# Mutating a minibinder against RAD52

The target is the DNA repair and recombination protein RAD52 from Metschnikowiaceae.

Target sequence: MYIHDQTRKLRAHLTMMNRDESPRNHHEEEDPSKTYSDASTTVLFPDLSLFDESGDEVETTEPLQLSQWAMAKIGTFQSRLETTIRAREQRWQKKTFLTNISTAEILRLANEAFGFNGWSSQILSCAPESETFDQENSLYSMKQRAKVRVTLQDGVYIEAEGVGEVLNMSQKHICLSNCKKMAITNGLRNAILGFKEMLIYQECSLKSESV

Starting binder: DDDFFFERLAALGVDDPEYATAIFNYYFYGDDEALSEEDKQKFLSNPELQEFLQELKEDYSPEDLQGMFNEFLANQ

Predicted starting complex, target first:
């Protein structure tokens, strides 16, 4: 049902970091999964930005949203995602937690369905939401909120927020670094997973017009 | 059926949320100060728990697992 979005997060970036035990790789950018180039925050994707710049304000009355290409690719992504989730549920015997799929798998499925060059991402913001310090135990807890945009080859995009929350860490900078990684990765996966909702919304809108 | 990370920890003897958080930080983030010496010895004497955590580590990053854990805590 509701899905997975809210309950699954954080797979690709985190998987790479932790399965490898690559020590502290985030400051050395050992795995380029998320630390892809430093331009992810404010990058303008030439093809999509140019399209984006020129057209938005005119399109107030058109049925918009997903091209036929995008609908097909989102459908393919979703079908493969569901197959992968079912296989993981067999491994972990988990039935109510659809988020067993790692973020690394979500990104691989996106590359397969949309094409490696068929989608891109941009970090729009990542800001602190809360920070507490347990003075008795000298432990930090932090919450960060990121906003991420994912844009498909045809210019369609979705924005999603990701929350990172790390509890009771003894070192502030590590708490912050992990919290930001979690927030950005969650935003990224929430955006990719959110294309299904766009597809459903578009299909429901078309149907309700015939009544 | 047990679908939550926390419920499996409880079955393996980790039924206190604060202890579960400390185990998580100790094992997955390497926060050596997350557990008291007494609790470290308790953890080290629990090979079934260690095997479970190792299996999770093979499939998931700590941030994947922490998201599941945080969502569980937020939903109570």
């Amino acid at each position: 049902m509701y899905i997975h979005d809210q309950t699954r997060k954080l797979r690709a970036h985190l998987t790479m970091m932790n399965r490898d035990e690559s020590p502290r790789n985030h400051h050395e950018e050992e795995d380029p999964s998320k630390t892809y180039s430093d331009a992810s925050t404010t990058v303008l994707f030439p093809d999509l930005s140019l399209f984006d710049e020129s057209g938005d304000e005119v399109e107030t009355t058109e049925p918009l949203q997903l091209s036929q290409w995008a609908m097909a690719k989102i459908g393919t992504f979703q079908s493969r995602l569901e197959t992968t989730i079912r296989a993981r549920e067999q491994r972990w015997q988990k039935k109510t937690f659809l988020t067993n799929i790692s973020t690394a798998e979500i990104l691989r499925l996106a590359n397969e369905a949309f094409g490696f060059n068929g989608w891109s991402s941009q970090i729009l913001s990542c800001a602190p939401e809360s920070e507490t310090f347990d003075q008795e135990n000298s432990l930090y807890s932090m919450k960060q909120r990121a906003k991420v945009r994912v844009t498909l080859q045809d210019g369609v995009y979705i924005e999603a927020e990701g929350v990172g929350e790390v509890l009771n860490m003894s070192q502030k900078h590590i708490c912050l670094s992990n919290c930001k990684k979690m927030a950005i990765t969650n935003g990224l996966r929430n955006a990719i997973l959110g294309f299904k909702e766009m597809l459903i919304y578009q299909e429901c809108s078309l149907k309700s017009e015939s009544v | 059926d047990d679908d939550f990370f926390f419920e499996r920890l409880a079955a393996l003897g980790v039924d206190d949320p604060e202890y579960a958080t400390a185990i998580f930080n100790y094992y997955f983030y390497g926060d050596d100060e997350a557990l008291s010496e007494e609790d470290k010895q308790k953890f080290l004497s629990n090979p079934e728990l260690q095997e479970f955590l190792q299996e999770l580590k093979e499939d998931y990053s700590p941030e994947d697992l922490q998201g599941m854990f945080n969502e569980f805590l937020a939903n109570q």

Every structure and outcome here is a computed prediction, and none comes from measurement.

## Glu33Leu + Ser61Val

What happens when two polar loop residues of the binder turn hydrophobic? Glu33 grazes the target's Ser170, and Ser61 has no steady partner.

Prediction: Binding is much weaker than for the starting binder, which remains the best design so far and the basis for the next candidate. The model finds no reliable pose, and the sparse original contacts don't explain why.

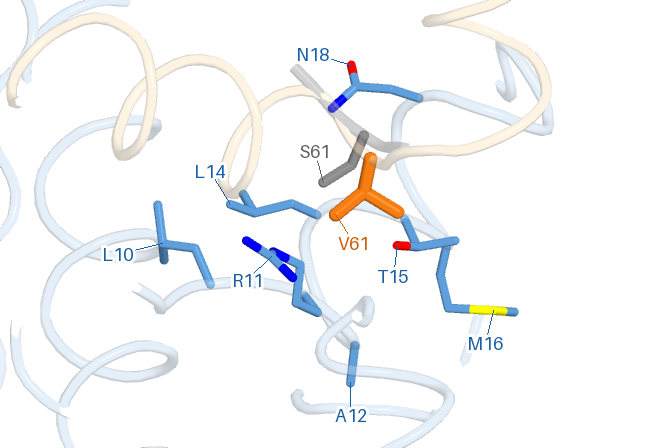
Ser61Val near target Arg11, Leu14 and Thr15, with the old side chain gray, the new one orange and target residues blue. Here and below, any dashes link polar atoms that lie close in one sampled model; some don't hold up in repeat predictions, and the text doesn't count them.

## Asp2Ile + Pro62Tyr

Can larger side chains make use of Asp2 in helix 1 and Pro62 in helix 5, neither of which steadily touches the target?

Prediction: Affinity is expected to fall. Ile2 only brushes target Phe97, and Tyr62 finds no partner. The binder shifts, gaining hydrogen bonds to target Asn178 and Gln171 but losing those from its Asn25 to the Leu167 backbone and from its Tyr60 to Arg88 and the Asn100 backbone. The trade looks unfavorable.

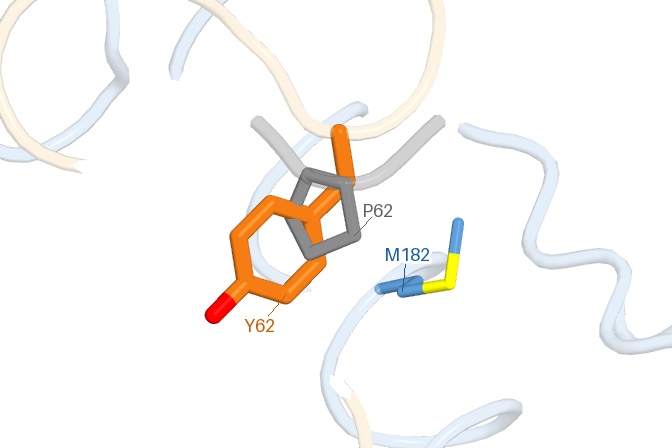
Pro62Tyr with target Met182.

## Asp2Tyr + Met68Phe

How do aromatic rings fare at the unengaged Asp2 and at Met68, which in helix 5 lightly touches target Thr99 and Asn100?

Prediction: The pair is expected to reduce affinity. Both rings pack against target Phe97, but the pose moves and the same Asn25 and Tyr60 hydrogen bonds disappear. The new packing apparently cannot make up for them.

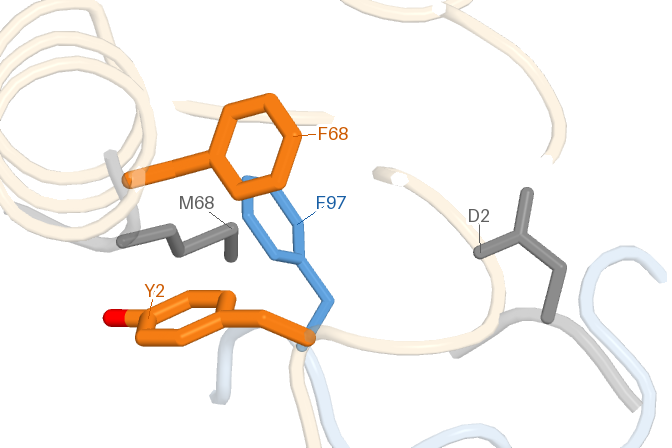
Met68Phe and Asp2Tyr with target Phe97.

## Tyr60His + Asp64Asn

Can other polar residues stand in for Tyr60 and Asp64? Tyr60, in a loop, hydrogen-bonds to target Arg88 and the Asn100 backbone and rests against Asn100 and Ser102. Asp64, in helix 5, packs against Ser102 and hydrogen-bonds to Thr103.

Prediction: Computed affinity falls sharply, with no dependable pose. Histidine has a shorter reach than tyrosine and asparagine lacks aspartate's charge, so either could upset this polar network.

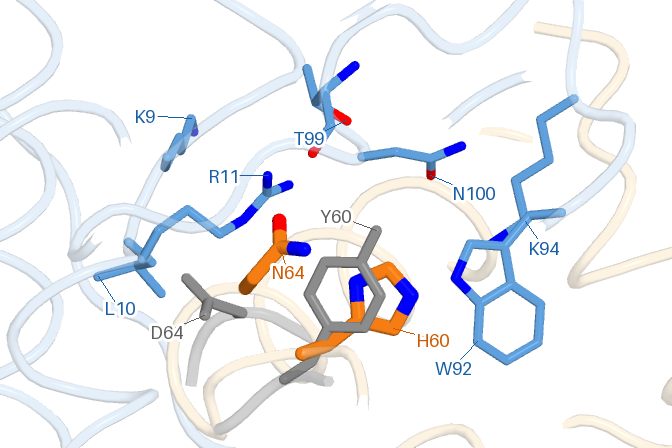
Tyr60His and Asp64Asn amid target Trp92, Thr99 and Asn100.

## Glu55Phe + Asp64Tyr

What if two acids become aromatic? Glu55, in helix 4, skims target Arg91 and Trp92, while Asp64 holds Ser102 and Thr103.

Prediction: The result is a large predicted loss, and the binder has no convincing placement. Tyrosine may be too bulky for Asp64's site, though both mutations also remove negative charge.

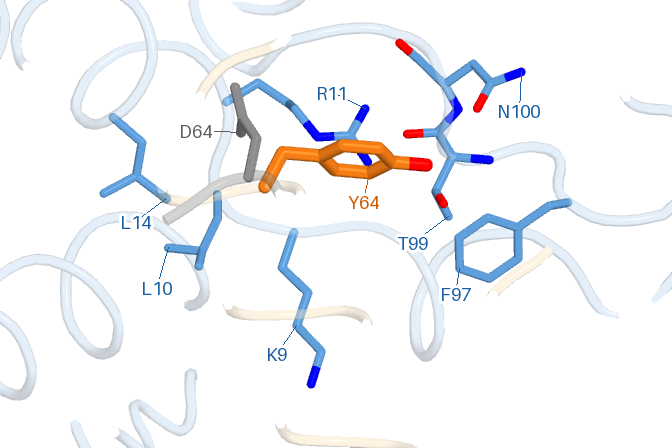
Asp64Tyr near target Phe97, Thr99 and Asn100.

## Glu63Lys

Does the charge matter at Glu63, a helix 5 residue lying against target Met182?

Prediction: Reversing it is expected to reduce affinity greatly, and no trustworthy pose emerges. Lysine could offer similar packing, so charge is the likelier cause: this target helix also carries Lys181 and Arg189.

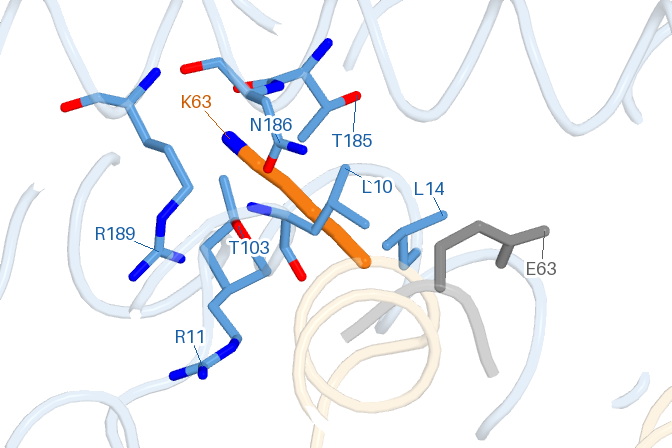
Glu63Lys near target Thr185, Asn186 and Arg189.

## Glu55Met

Would a flexible hydrophobic residue suit position 55, where glutamate only just reaches target Arg91 and Trp92?

Prediction: Modelled binding is far weaker, with no settled pose. Such light contacts hardly explain this, but attraction to Arg91 may matter, and the earlier phenylalanine removed that charge too.

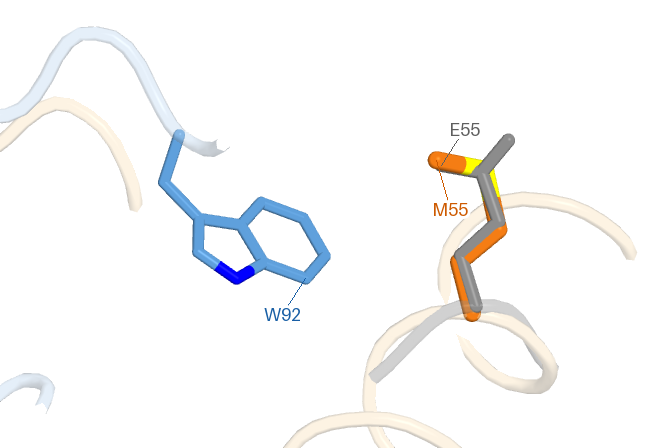
Glu55Met beside target Trp92.

## Phe4Gln + Phe28Leu

What comes of replacing two binder phenylalanines? Phe4, in helix 1, packs against target Phe97, and Phe28, in helix 2, has no lasting target contact.

Prediction: Computed affinity falls. The pose shifts, Gln4 lies against target Lys94, and Leu28 stays unengaged. Either the changed contact or altered packing within the binder could be responsible.

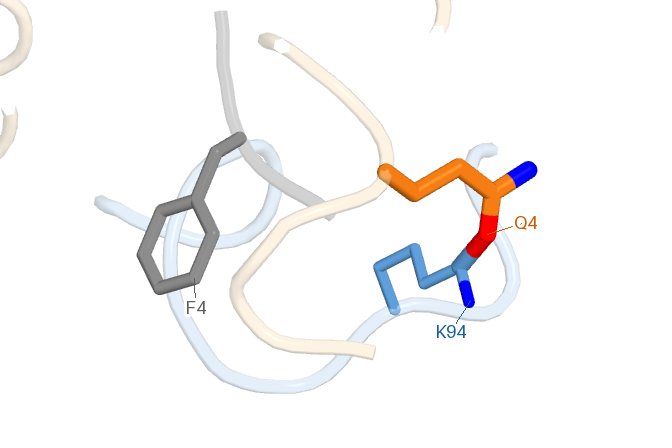
Phe4Gln with target Lys94.

## Asp64Glu

Is there room for an extra methylene where Asp64 meets target Ser102 and Thr103?

Prediction: This mutation alone brings a large predicted loss and leaves the pose uncertain. The charge is unchanged, so the site probably needs a carboxylate at aspartate's exact reach, which asparagine and tyrosine also fail to supply.

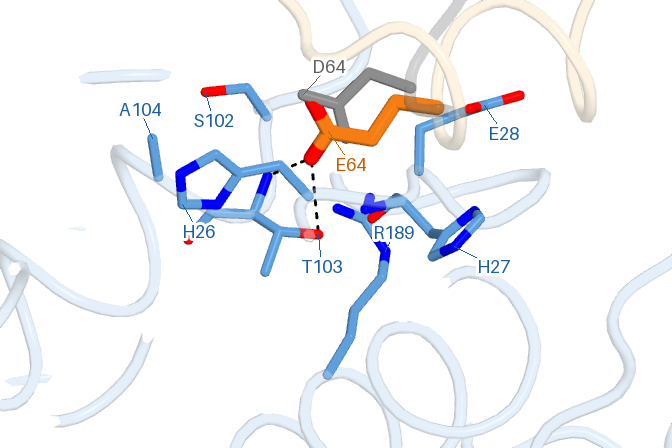
Asp64Glu with target Ser102, Thr103 and Arg189.

## Tyr29Phe + Tyr60Phe

How much do two hydroxyl groups contribute? Tyr29, in helix 2, packs against target Val166, Met169 and Asn178, while Tyr60 hydrogen-bonds to Arg88 and the Asn100 backbone.

Prediction: Without them, expected affinity drops steeply and no reliable pose remains. Tyr60's hydrogen bonding is the natural suspect, but this candidate cannot separate the two positions.

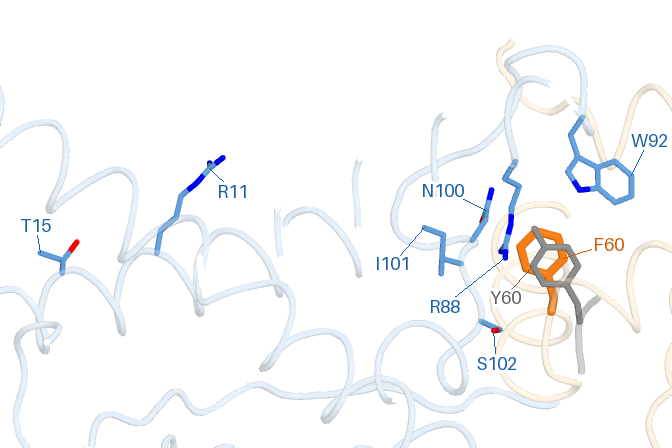
Tyr60Phe among target Arg88, Trp92, Asn100 and Ser102.

## Phe4Glu + Glu33Gly

What if Phe4, resting on target Phe97, becomes an acid, while Glu33, at the edge of Ser170, loses its side chain?

Prediction: The pair is expected to enhance affinity, and this becomes the best design so far. Glu4 lightly touches target Trp92, Lys94 and Lys95, and Gly33 brushes Leu139 and Ser170. Binder Ala34 now packs against Leu139, while binder Asn25 loses its packing on Met169. The lysines may welcome an acid, and glycine may let the loop settle closer, but neither mutation can take sole credit.

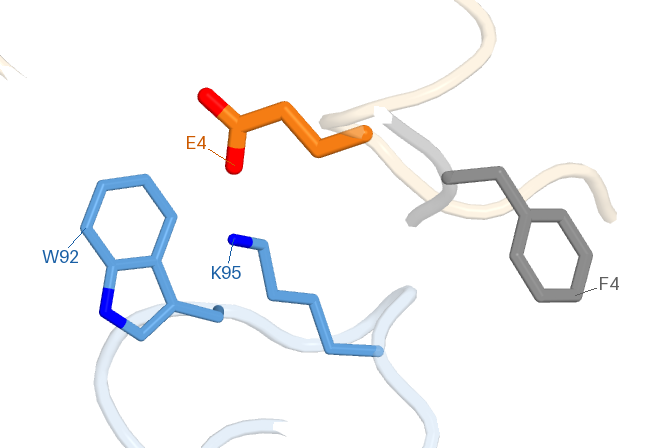
Phe4Glu with target Trp92 and Lys95.

## Asp3Gly + Asp64Arg

Can the updated binder spare two aspartates? Asp3, in helix 1, grazes target Lys94 and Thr96. Asp64 touches Ser102, hydrogen-bonds to the side chain and backbone of Thr103, and now forms a salt bridge with Arg189.

Prediction: Binding is modelled as much weaker, with no credible pose, so both aspartates stay. Arg64 would probably repel Arg189, and glycine may also loosen helix 1.

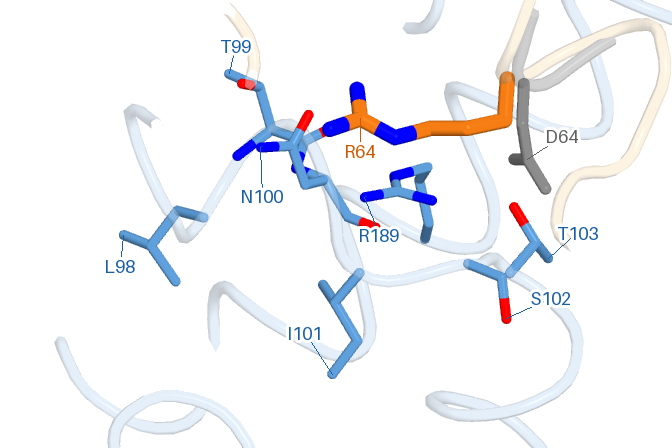
Asp64Arg with target Ser102, Thr103 and Arg189.

## Asp2Trp + Ala34Trp

Does tryptophan fit at Asp2, which skims target Lys94, and at Ala34, the loop residue against Leu139?

Prediction: Expected affinity falls a long way, and the binder cannot be placed with confidence. Trp34 may crowd a spot that suits a methyl group, although every candidate replacing Asp2 has also lost ground.

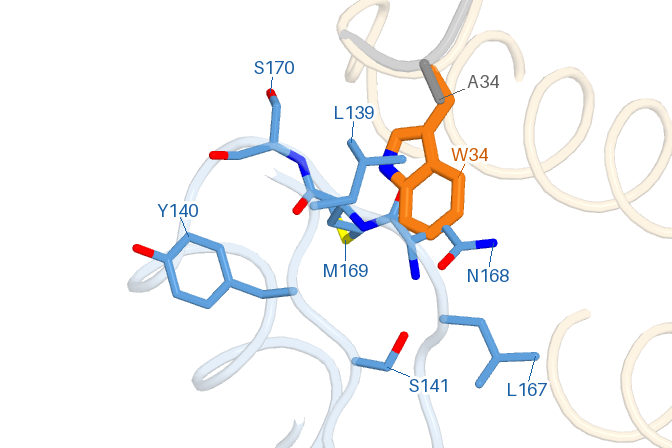
Ala34Trp near target Leu139, Met169 and Ser170.

## Glu63Arg

How does arginine compare with Glu63, which now packs against target Lys181, Met182 and Thr185?

Prediction: It gives a large predicted loss and no stable placement. Like lysine, it puts positive charge near Lys181, which supports repulsion as the reason.

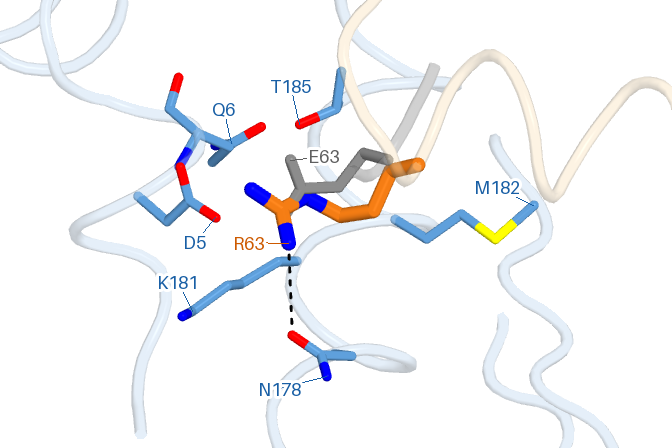
Glu63Arg with target Lys181, Met182 and Thr185.

## Glu4Lys + Asp31Phe

What follows if Glu4 turns basic and Asp31 aromatic? Glu4 lightly touches target Trp92, Lys94 and Lys95. Asp31, in a loop, rests against Met169 and Ser170 and hydrogen-bonds to Ser170's side chain and backbone.

Prediction: Computed binding is far weaker, without a dependable pose. Phenylalanine cannot make those side-chain hydrogen bonds, and Lys4 would face other lysines, so both may contribute.

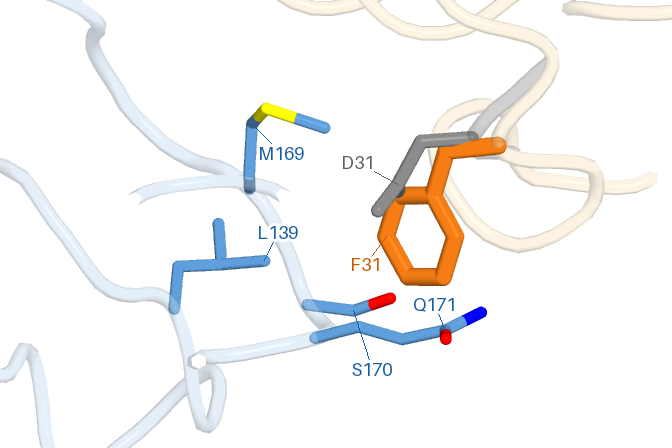
Asp31Phe with target Met169, Ser170 and Gln171.

## Asp1Ser

Does the binder's first residue matter, given that Asp1 has no steady target contact?

Prediction: Computed affinity rises, and Ser1 joins Glu4 and Gly33 in the best design so far. Serine only brushes target Phe97, but the pose shifts so that binder Asn70 and Leu73, in helix 5, pack against Leu167. The benefit probably comes indirectly, through this repositioning.

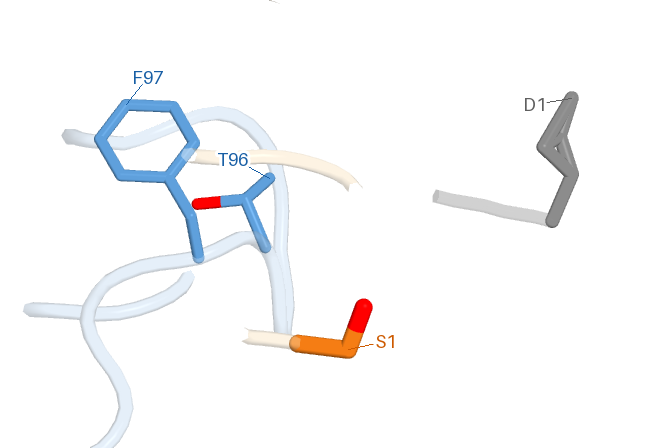
Asp1Ser with target Thr96 and Phe97.

## Ala20Leu

What does a larger side chain do at Ala20, a helix 2 position with no steady target contact?

Prediction: It is expected to reduce affinity, so alanine stays. Leu20 finds no partner, and packing is lost elsewhere: binder Glu4 with target Phe97, Gln66 with Val166, and Asn70 with Leu167. The added bulk may disturb how the binder's helices sit together.

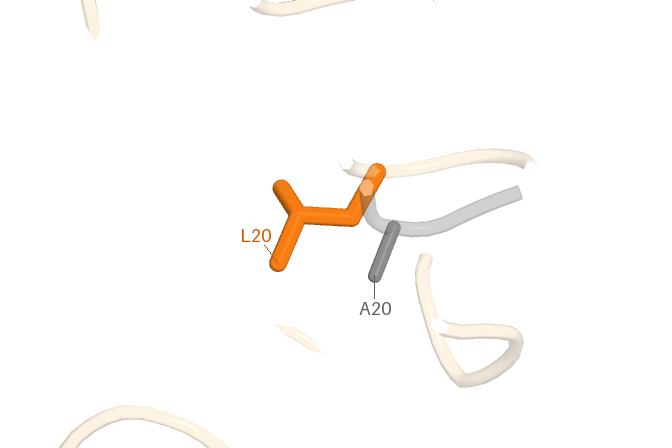
Ala20Leu, with no target residue close enough to be drawn.

## The final design

The best design overall carries Asp1Ser + Phe4Glu + Glu33Gly. Its predicted binding is much stronger than the starting binder's, and its interface is modelled with confidence.

Final binder: SDDEFFERLAALGVDDPEYATAIFNYYFYGDDGALSEEDKQKFLSNPELQEFLQELKEDYSPEDLQGMFNEFLANQ

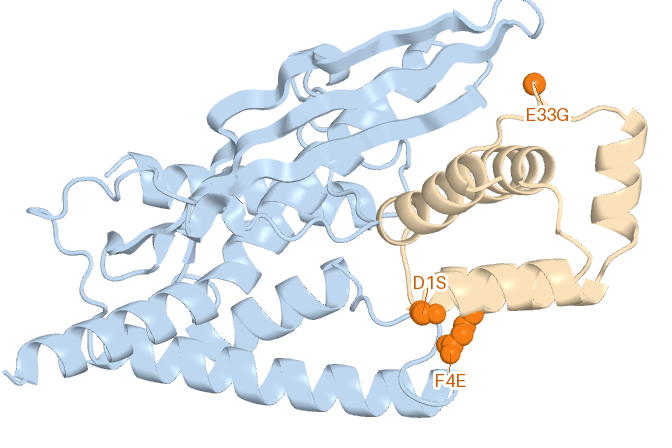
The final complex, with the target pale blue, the binder pale orange and the mutated side chains as orange spheres.

## What this target wants

The predictions favor acids facing the target's basic residues. The clearest case is binder Asp64, whose short carboxylate meets Thr103 and Arg189 and cannot be replaced even by glutamate. Glu63 suits Lys181 and Met182, and Glu55 is worth keeping despite its light contacts. Asp59 forms a salt bridge with Arg91, though it was never mutated.

The modelled interface also relies on hydrogen bonds to the target backbone: binder Asn25 to Leu167 and Asn168, Asp31 to Ser170 and Gln171, Tyr60 to Asn100, and Asn70 to Glu165. These positions appear to need polar side chains. Packing comes from binder Tyr29 on Met169 and Asn178, Leu56 and Tyr60 on Leu98, Gln66 on Val166 and Met182, and Leu73 on Leu167.

At the edges, the predictions favor serine at binder position 1, Glu4 together with Gly33, and a small residue at 34 against target Leu139. They argue against positive charge at 63, any of the tested substitutes at 64, removing both tyrosine hydroxyls, and adding hydrophobic bulk simply because a position looks unused.